Antibody Fv design against a Rap1a immunity protein domain

The target was a Rap1a immunity protein domain-containing protein from Hyphomicrobiales; the sequence used may be only one domain of it.

Target sequence: MTRARKLKISSILAGSLVFAIDSTAFADQQFDADKVMKEMDEVQRYTYLAGVIEGLAVARYMKDGKQSAGMNCIYDWFYDDKSTVDTIYAAFRKYGTYPPGSVVDVLAKQKCGE

Its site was mostly helical, running from Y46 to D80, with a short loop at G65, K66 and Q67. It presented the acids E54, D76 and D80, the aromatics Y46, Y61, Y75 and Y79, the hydrophobic V58 and M71, and the polar S68 and N72.

The binder was an antibody Fv. Its residues are marked VH or VL and numbered sequentially along each chain; unmarked residues belong to the target.

Starting design: VH: QVQLTESGPGLVAPSQSLSITCTVSGFGGFLHQAHWVRQPPGKGLEWLVVIYNILLPEYNSALKSRLSISKDNSKSQVFLKMNSLQTDDTAMYYCARLSSKNYWGQGTTLTVSS VL: DIELTQSPATLSVTPGDSVSLSCRASQSIGNSLHWYQQKSHESPRLLIKYASQRVSGIPSRFSGSGSGTDFTLSINSVETEDFGMYFCQQNLQATYTFGGGTKLEIK

Computed backbone of the complex, before any changes:
């Protein structure tokens, strides 16, 4: 049985019913860090990471009451440290079943605190 | 190598508007954030504004009503406008990247005089 | 806005002297304080980031210290190329304020 696409399986029939036929989410795969590494080329991966980083940086800025220090730490870490992309890729390979945004969030917090 | 180059009108009359452009060359052509800073002759540095990718710009609180900033990432350009110029707006105007990898343009002089 | 107060306004020294420049913030800024040098007719040049981290290529005679509200730039054995203006700058929050500067000049 092909694994159904899953943002969130929102309805699963319980009990004695047969699981032979699900709603037809054909050939869809859970988006995770492994898919970023296997299905994107280098330009696509970098662009994807930049989008994640921009979101994390702005969220940190808002959480910090519009203070920029945490946001700027995240920007400096991603844009100005040439080792960061390789660090993220290594983490994506190690935690391939995790959502990539969660993996990046953990790494950013390890570098720049909460 | 990264270079920031400002271009502007040089001399303007009071009450007119300033429009100056910062062009980024040499590295990637993209700034994740860009700043404008001015320096009146013989005086200190005054920060004016920052533009981000996905956050609204932040302006010097004393000058906010007269400033606007925009950018065109496809041209690697940042644009500053300042309205209602007065003689005390006479200064060197710099664009800058004020992050860990720090870059300044050479500046463009604005003289506001009759 | 966070004000940055630099002192002294002018510091007259002989080459070989060791000096300290002060920057005080009107509220705590943690380590979000950066030091710039500006020589005549030049753009500012970053010397020290995050209070104490020397930028690559900056001579080891430059050092920074402090946190919170009180910061110091130290120059050990001033050289003739060190004369000029020195500015502190905070990036904790906008407005991203610069200090008024300290002029380092030959005695």
């Amino acid at each position: 049985m092909t694994r159904a696409r899953k943002l969130k399986i929102s309805s699963i029939l319980a009990g004695s019913l047969v699981f032979a036929i699900d709603s037809t989410a054909f050939a869809d795969q859970q988006f995770d860090a492994d898919k970023v590494m296997k299905e994107m080329d280098e330009v696509q991966r970098y662009t994807y990471l930049a989008g994640v980083i921009e979101g994390l940086a702005v969220a940190r800025y808002m959480k910090d009451g519009k203070q920029s220090a945490g946001m700027n730490c995240i920007y400096d870490w991603f844009y100005d440290d040439k080792s960061t992309v390789d660090t993220i890729y290594a983490a994506f390979r190690k935690y391939g079943t995790y959502p990539p945004g969660s993996v990046v969030d953990v790494l950013a917090k390890q570098k720049c605190g909460e | 190598q990264v270079q920031l180059t400002e271009s502007g009108p040089g001399l303007v009359a009071p009450s007119q508007s300033l429009s100056i452009t910062c062009t980024v060359s040499g590295f990637g052509g993209f700034l994740h954030q860009a700043h404008w800073v001015r320096q009146p002759p013989g005086k200190g540095l005054e920060w004016l504004v920052v533009i981000y990718n996905i956050l609204l710009p932040e302006y010097n609180s004393a000058l906010k009503s007269r400033l606007s900033i925009s950018k065109d990432n496809s041209k690697s350009q940042v644009f500053l406008k300042m309205n209602s110029l007065q003689t005390d707006d006479t200064a060197m105007y710099y664009c800058a990247r004020l992050s860990s990898k720090n870059y300044w343009g050479q500046g463009t002089t604005l003289t506001v005089s009759s | 806005d966070i004000e940055l107060t630099q002192s002294p306004a002018t510091l007259s020294v002989t080459p070989g002297d060791s000096v300290s420049l002060s920057c005080r913030a009107s509220q705590s800024i943690g380590n979000s304080l950066h030091w710039y040098q500006q020589k005549s007719h030049e753009s500012p040049r970053l010397l020290i980031k995050y209070a104490s981290q020397r930028v690559s290529g900056i001579p080891s005679r430059f050092s920074g210290s402090g946190s919170g509200t009180d910061f110091t730039l130290s120059i050990n054995s001033v050289e003739t190329e060190d004369f000029g203006m020195y500015f502190c700058q905070q990036n904790l929050q906008a407005t991203y304020t610069f200090g008024g500067g300290t002029k380092l000049e030959i005695k």

All structures and outcomes here were computed, and none was measured. Each trial was made from, and compared with, the best design so far, called the incumbent.

In trial 1, VH S99->I reduced predicted binding. The serine, in CDR-H3, had donated a hydrogen bond to D80, whereas isoleucine only grazed D76. The neighbouring VH S100 and VH K101 lost backbone hydrogen bonds to D76 and D80 respectively, although VH R97 gained a salt bridge to D76. A branched hydrocarbon probably suited this acidic patch poorly.

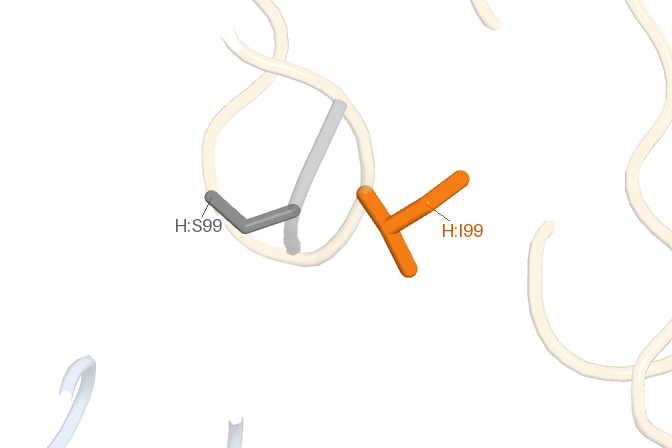
VH S99->I, with the old binder laid onto the new pose and no target residue near enough to draw; close-ups show old side chains gray, new ones orange and target residues blue. The close-ups each come from a single predicted structure, whose polar contacts are dashed; the discussion ignores those that don't recur across predictions.

Trial 2 combined VH I54->K + VH S99->N + VL Y96->Q, and predicted binding was greatly reduced. In CDR-H2, lysine still lay against E54 but gave up the isoleucine's contact with V58. The asparagine bonded to N72 instead of D80. In CDR-L3, glutamine kept neither the tyrosine's hydrogen bond nor its packing with S68. VH E58 also lost its bond to Y61. With losses so widespread, no single mutation could be blamed.

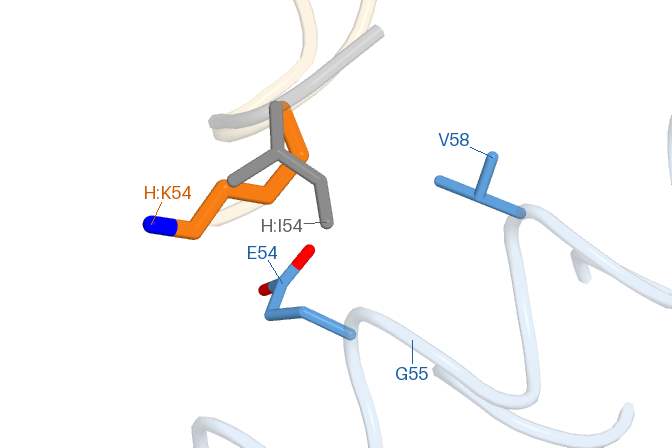
VH I54->K, with target E54, G55 and V58.

VH S100->N, in trial 3, left predicted binding essentially unchanged. The serine had engaged both D76 and D80; asparagine kept only packing and a backbone hydrogen bond with D76. VH S99 switched its bond from D80 to D76, VH R97 added a salt bridge to D76, and VH K101 lost its backbone bond to D80. The loop seemed able to trade one aspartate for the other. The incumbent stayed.

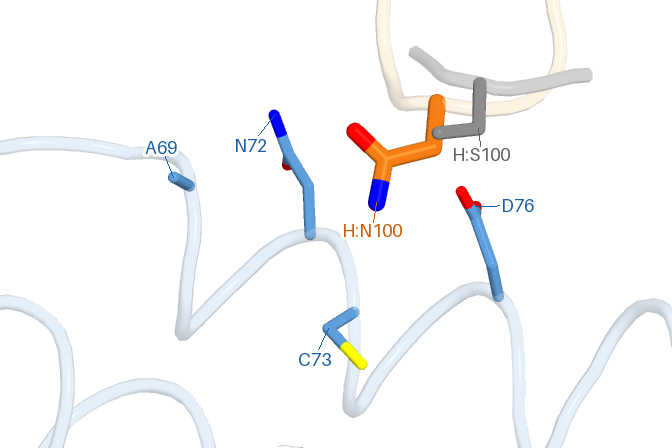
VH S100->N, with the old binder laid onto the new pose and target A69, N72, C73 and D76.

Trial 4, VH E58->M + VH S100->Y + VL L92->V, was predicted to diminish binding. Methionine touched Y61 but could not replace the glutamate's hydrogen bond. Tyrosine preserved the backbone bonds to both aspartates while losing the serine's side-chain bond to D76. The shorter valine kept the backbone pairing with S68 but no longer packed against Q67. VH Q33 also lost its bond to N72. New contacts from VH K101 to K82 and VL N91 to N72 apparently did not compensate.

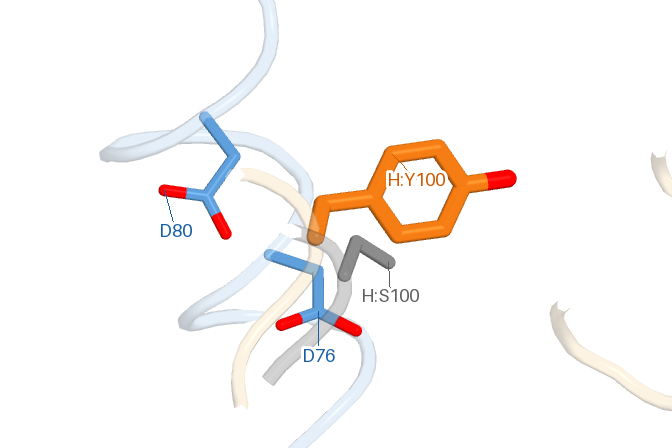
VH S100->Y, with target D76 and D80.

With VH S99->K in trial 5, predicted binding was sharply reduced. The serine had bonded to D80, but the variant had no reliable pose from which to read new contacts. Lysine might have seemed a natural partner for the aspartates. Taken with the isoleucine and asparagine variants, the result suggested that this position had little room for anything larger than serine, whatever its charge.

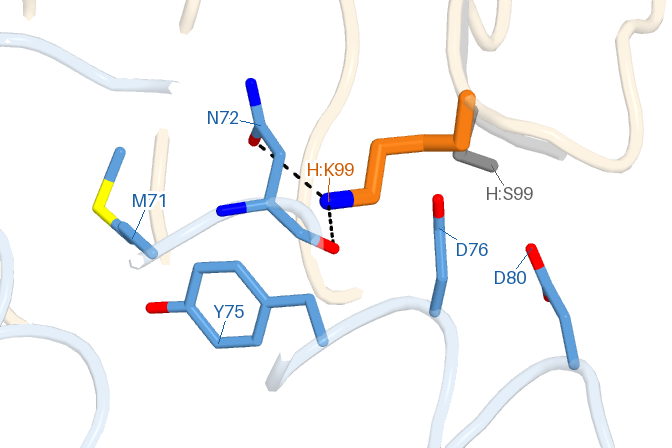
VH S99->K, with target M71, N72, Y75, D76 and D80.

Predicted binding was reduced in trial 6 by VH N53->G + VH K101->M + VL N91->S. Glycine removed the asparagine's hydrogen bond to E54, and methionine lost the lysine's hold on D80. The VL serine gained a backbone bond to N72, which its predecessor had only brushed. VH I54 formed a backbone bond to E54 and VH L98 settled against Y79 and D80, but VH H32 left Y75, and both VH R97 and VH S99 let go of D80. Stripping polar partners from the acids was a plausible cause.

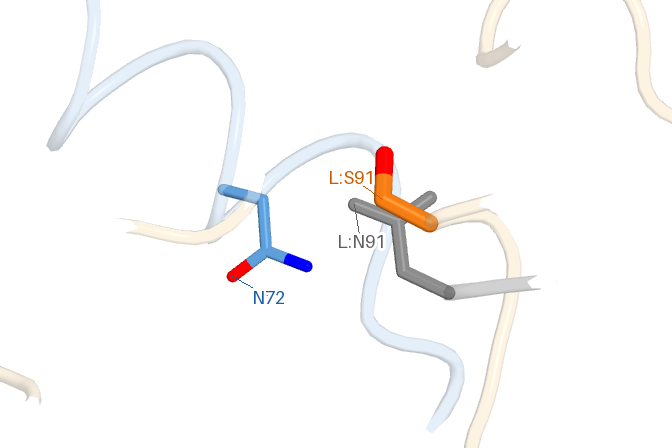
VL N91->S, with target N72.

Trial 7 tested VH H32->A, and predicted binding was about the same. This CDR-H1 histidine had rested on Y75 and Y79; alanine reached only Y79. VH F27 joined it against Y79, while VH S99 lost its bond to D80. The imidazole thus appeared dispensable, but the mutation was not kept.

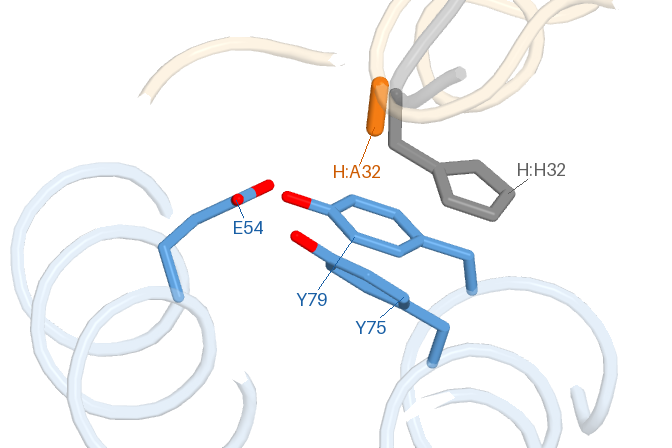
VH H32->A, with target E54, Y75 and Y79.

In trial 8, VH H32->P improved predicted binding. Proline packed on both Y75 and Y79, as histidine had. VH F27 again met Y79 and VH R97 gained a salt bridge to D76, while VH K101 lost its backbone bond to D80. Proline's compact, nonpolar ring may have fitted the tyrosines while stiffening the loop, a combination neither histidine nor alanine offered. This design became the incumbent.

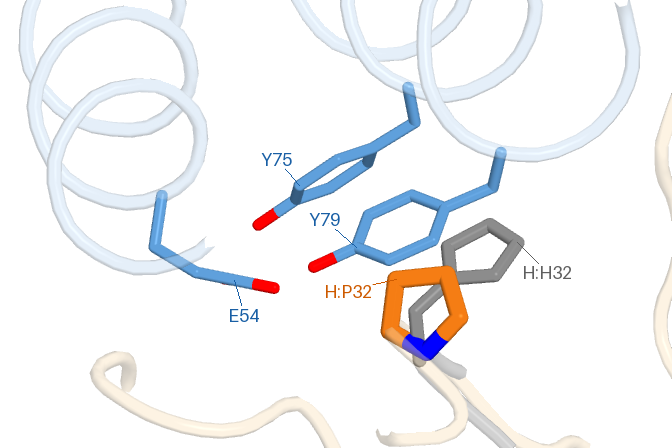
VH H32->P, with target E54, Y75 and Y79.

Trial 9 brought VH G29->H + VH Y103->S + VL Q93->F, which was predicted to boost binding. Glycine had scarcely reached Y46, whereas histidine packed against Y46, A50 and Y79. In CDR-L3, phenylalanine turned a glancing approach to K66 and Q67 into packing on Q67 and a backbone bond to S68. VH position 103 merely lost a faint touch on D80. Backbone bonds from VH S100 and VH K101 to D80 returned, although VH K101 came close to the like-charged K82 and VH R97 lost its bridge to D76. Wider coverage at both ends of the site probably helped, though the contributions could not be separated. All three mutations were carried forward.

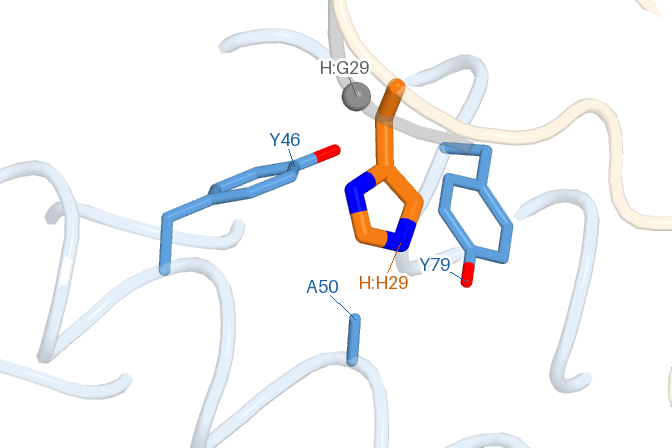
VH G29->H, with target Y46, A50 and Y79.

VL A94->F, in trial 10, greatly reduced predicted binding. The alanine had sat just within reach of Y61 and S68, and the variant gave no trustworthy pose. The light contact evidently did not signal free space: an aromatic ring may have been too bulky here.

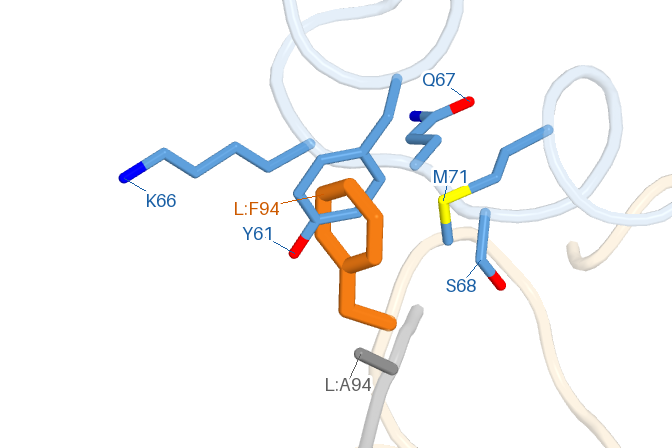
VL A94->F, with the variant laid onto the earlier design's pose and target Y61, K66, Q67, S68 and M71.

Trial 11, VH P32->A + VH N53->G + VL A94->P, was predicted to diminish binding severely. It removed the proline that lay on Y75 and Y79 and the asparagine that bonded to E54, and it constrained the backbone near Y61 and S68. The resulting pose was too uncertain for contacts to explain the loss or apportion it.

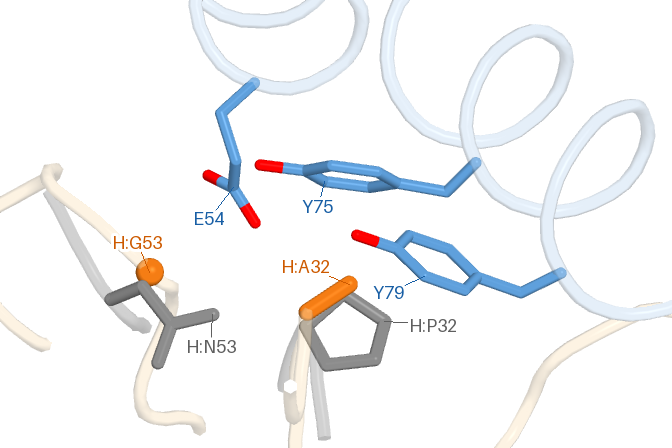
VH P32->A + VH N53->G, with target E54, Y75 and Y79.

For VH Y52->F + VH L55->E + VL L92->F in trial 12, predicted binding was greatly reduced. VH position 52 stayed on M71, and the VL phenylalanine extended the leucine's contacts from Q67 and S68 to A69. Glutamate, however, lost all the packing that VH L55 had made with V58, Y61 and M71. Contacts from VH F27 to Y79, VH H29 to A50 and VH I54 to E54 also went. A charge facing a hydrophobic patch was the likeliest cause, though it was not tested alone.

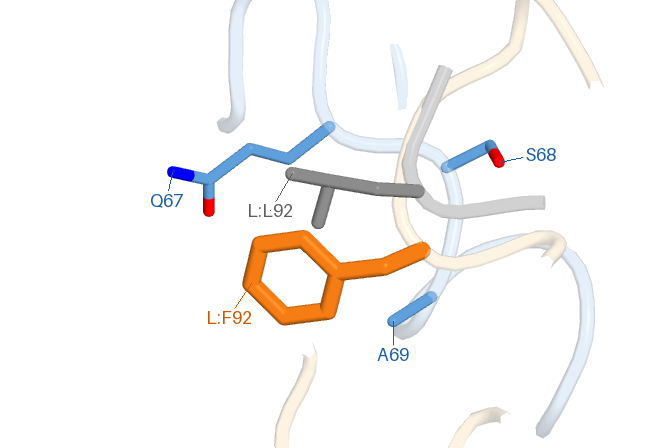
VL L92->F, with target Q67, S68 and A69.

Trial 13 took VH Y52->F by itself, and predicted binding was improved. Both rings packed on M71, a nonpolar neighbour with little use for a hydroxyl. VL F93 gained packing on K66 but lost its backbone bond to S68, VH L55 left M71, and VL Y50 lost its bond to D76. These contacts did not clearly explain the gain; avoiding a buried hydroxyl was one possibility. The design became the incumbent, and the result pointed to the other mutations as the trouble in trial 12.

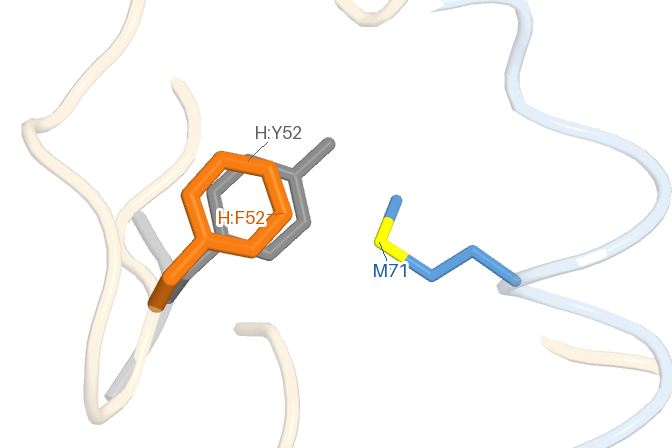
VH Y52->F, with target M71.

Predicted binding was effectively unchanged by VH H29->I in trial 14. Isoleucine kept the contact with Y46 and exchanged A50 and Y79 for T47, while VH S100 lost its backbone bond to D80. The position seemed to need a side chain reaching Y46 more than any particular chemistry. Histidine was retained.

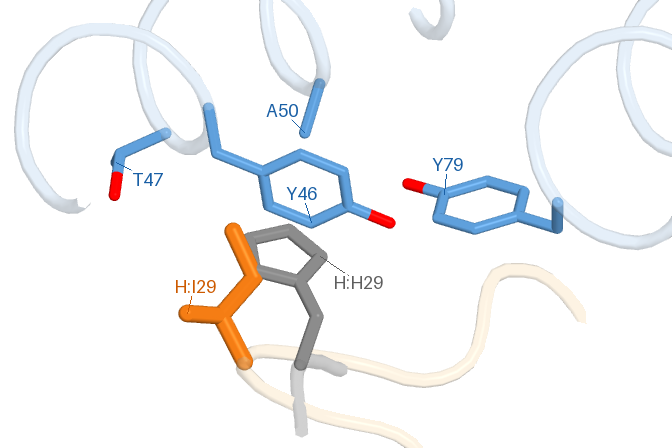
VH H29->I, with target Y46, T47, A50 and Y79.

In trial 15, VH F27->T + VL N91->H + VL A94->T reduced predicted binding substantially. The VH threonine lost the phenylalanine's packing on Y79. Histidine preserved the asparagine's backbone bond to S68, and the VL threonine added a hydrogen bond to the alanine's contact with Y61. VH S100 and VH K101 both lost their backbone bonds to D80. The weakened grip around Y79 and D80 may have been responsible, as may crowding in CDR-L3.

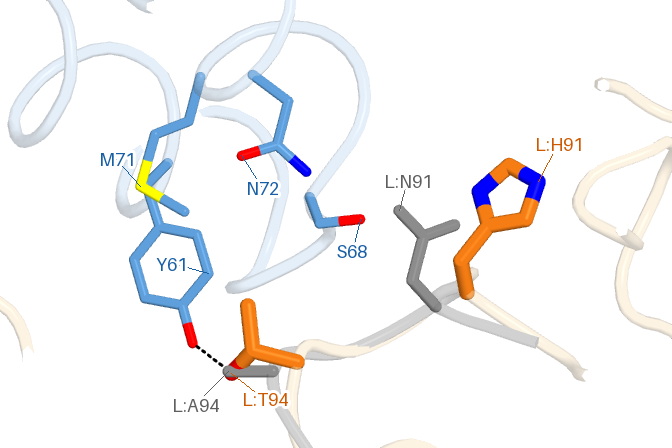
VL A94->T + VL N91->H, with target Y61, S68, M71 and N72.

The best design overall came from trial 13 and carried VH G29->H + VH H32->P + VH Y52->F + VH Y103->S + VL Q93->F. Its predicted binding was greatly improved over the start, and its interface was modelled with confidence.

Final design: VH: QVQLTESGPGLVAPSQSLSITCTVSGFGHFLPQAHWVRQPPGKGLEWLVVIFNILLPEYNSALKSRLSISKDNSKSQVFLKMNSLQTDDTAMYYCARLSSKNSWGQGTTLTVSS VL: DIELTQSPATLSVTPGDSVSLSCRASQSIGNSLHWYQQKSHESPRLLIKYASQRVSGIPSRFSGSGSGTDFTLSINSVETEDFGMYFCQQNLFATYTFGGGTKLEIK

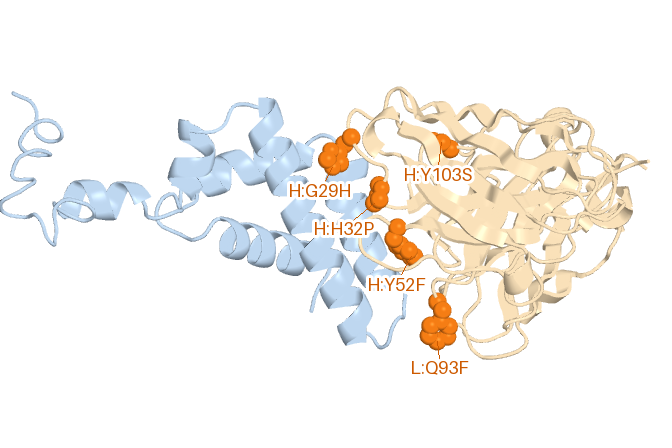
The whole final complex, with the target pale blue, the binder pale orange and side chains that differ from the start as orange spheres.

For this target, the predictions favored nonpolar packing on the tyrosines and hydrophobic residues, with polar partners for the acids. In CDR-H1, that meant proline at VH 32 against Y75 and Y79, phenylalanine at VH 27 on Y79, histidine or isoleucine at VH 29 reaching Y46, and VH Q33 bonding to N72. In CDR-H2, it meant phenylalanine at VH 52 on M71, VH N53 bonding to E54, and hydrophobic VH I54 and VH L55 over V58 and Y61. CDR-H3 held D76 and D80 through VH R97, a small VH S99, serine or asparagine at VH 100, and the backbone of VH K101. CDR-L3 bonded to S68 through its backbone, with VL L92 and VL F93 covering the K66 and Q67 loop and a small VL A94 beside Y61.

The clearest things to avoid, each predicted to diminish binding on its own, were isoleucine or lysine at VH 99 and phenylalanine at VL 94. Charge at VH 54 or VH 55, glycine at VH 53 and loss of the ring at VH 27 also looked unfavorable, but only in combination with other mutations.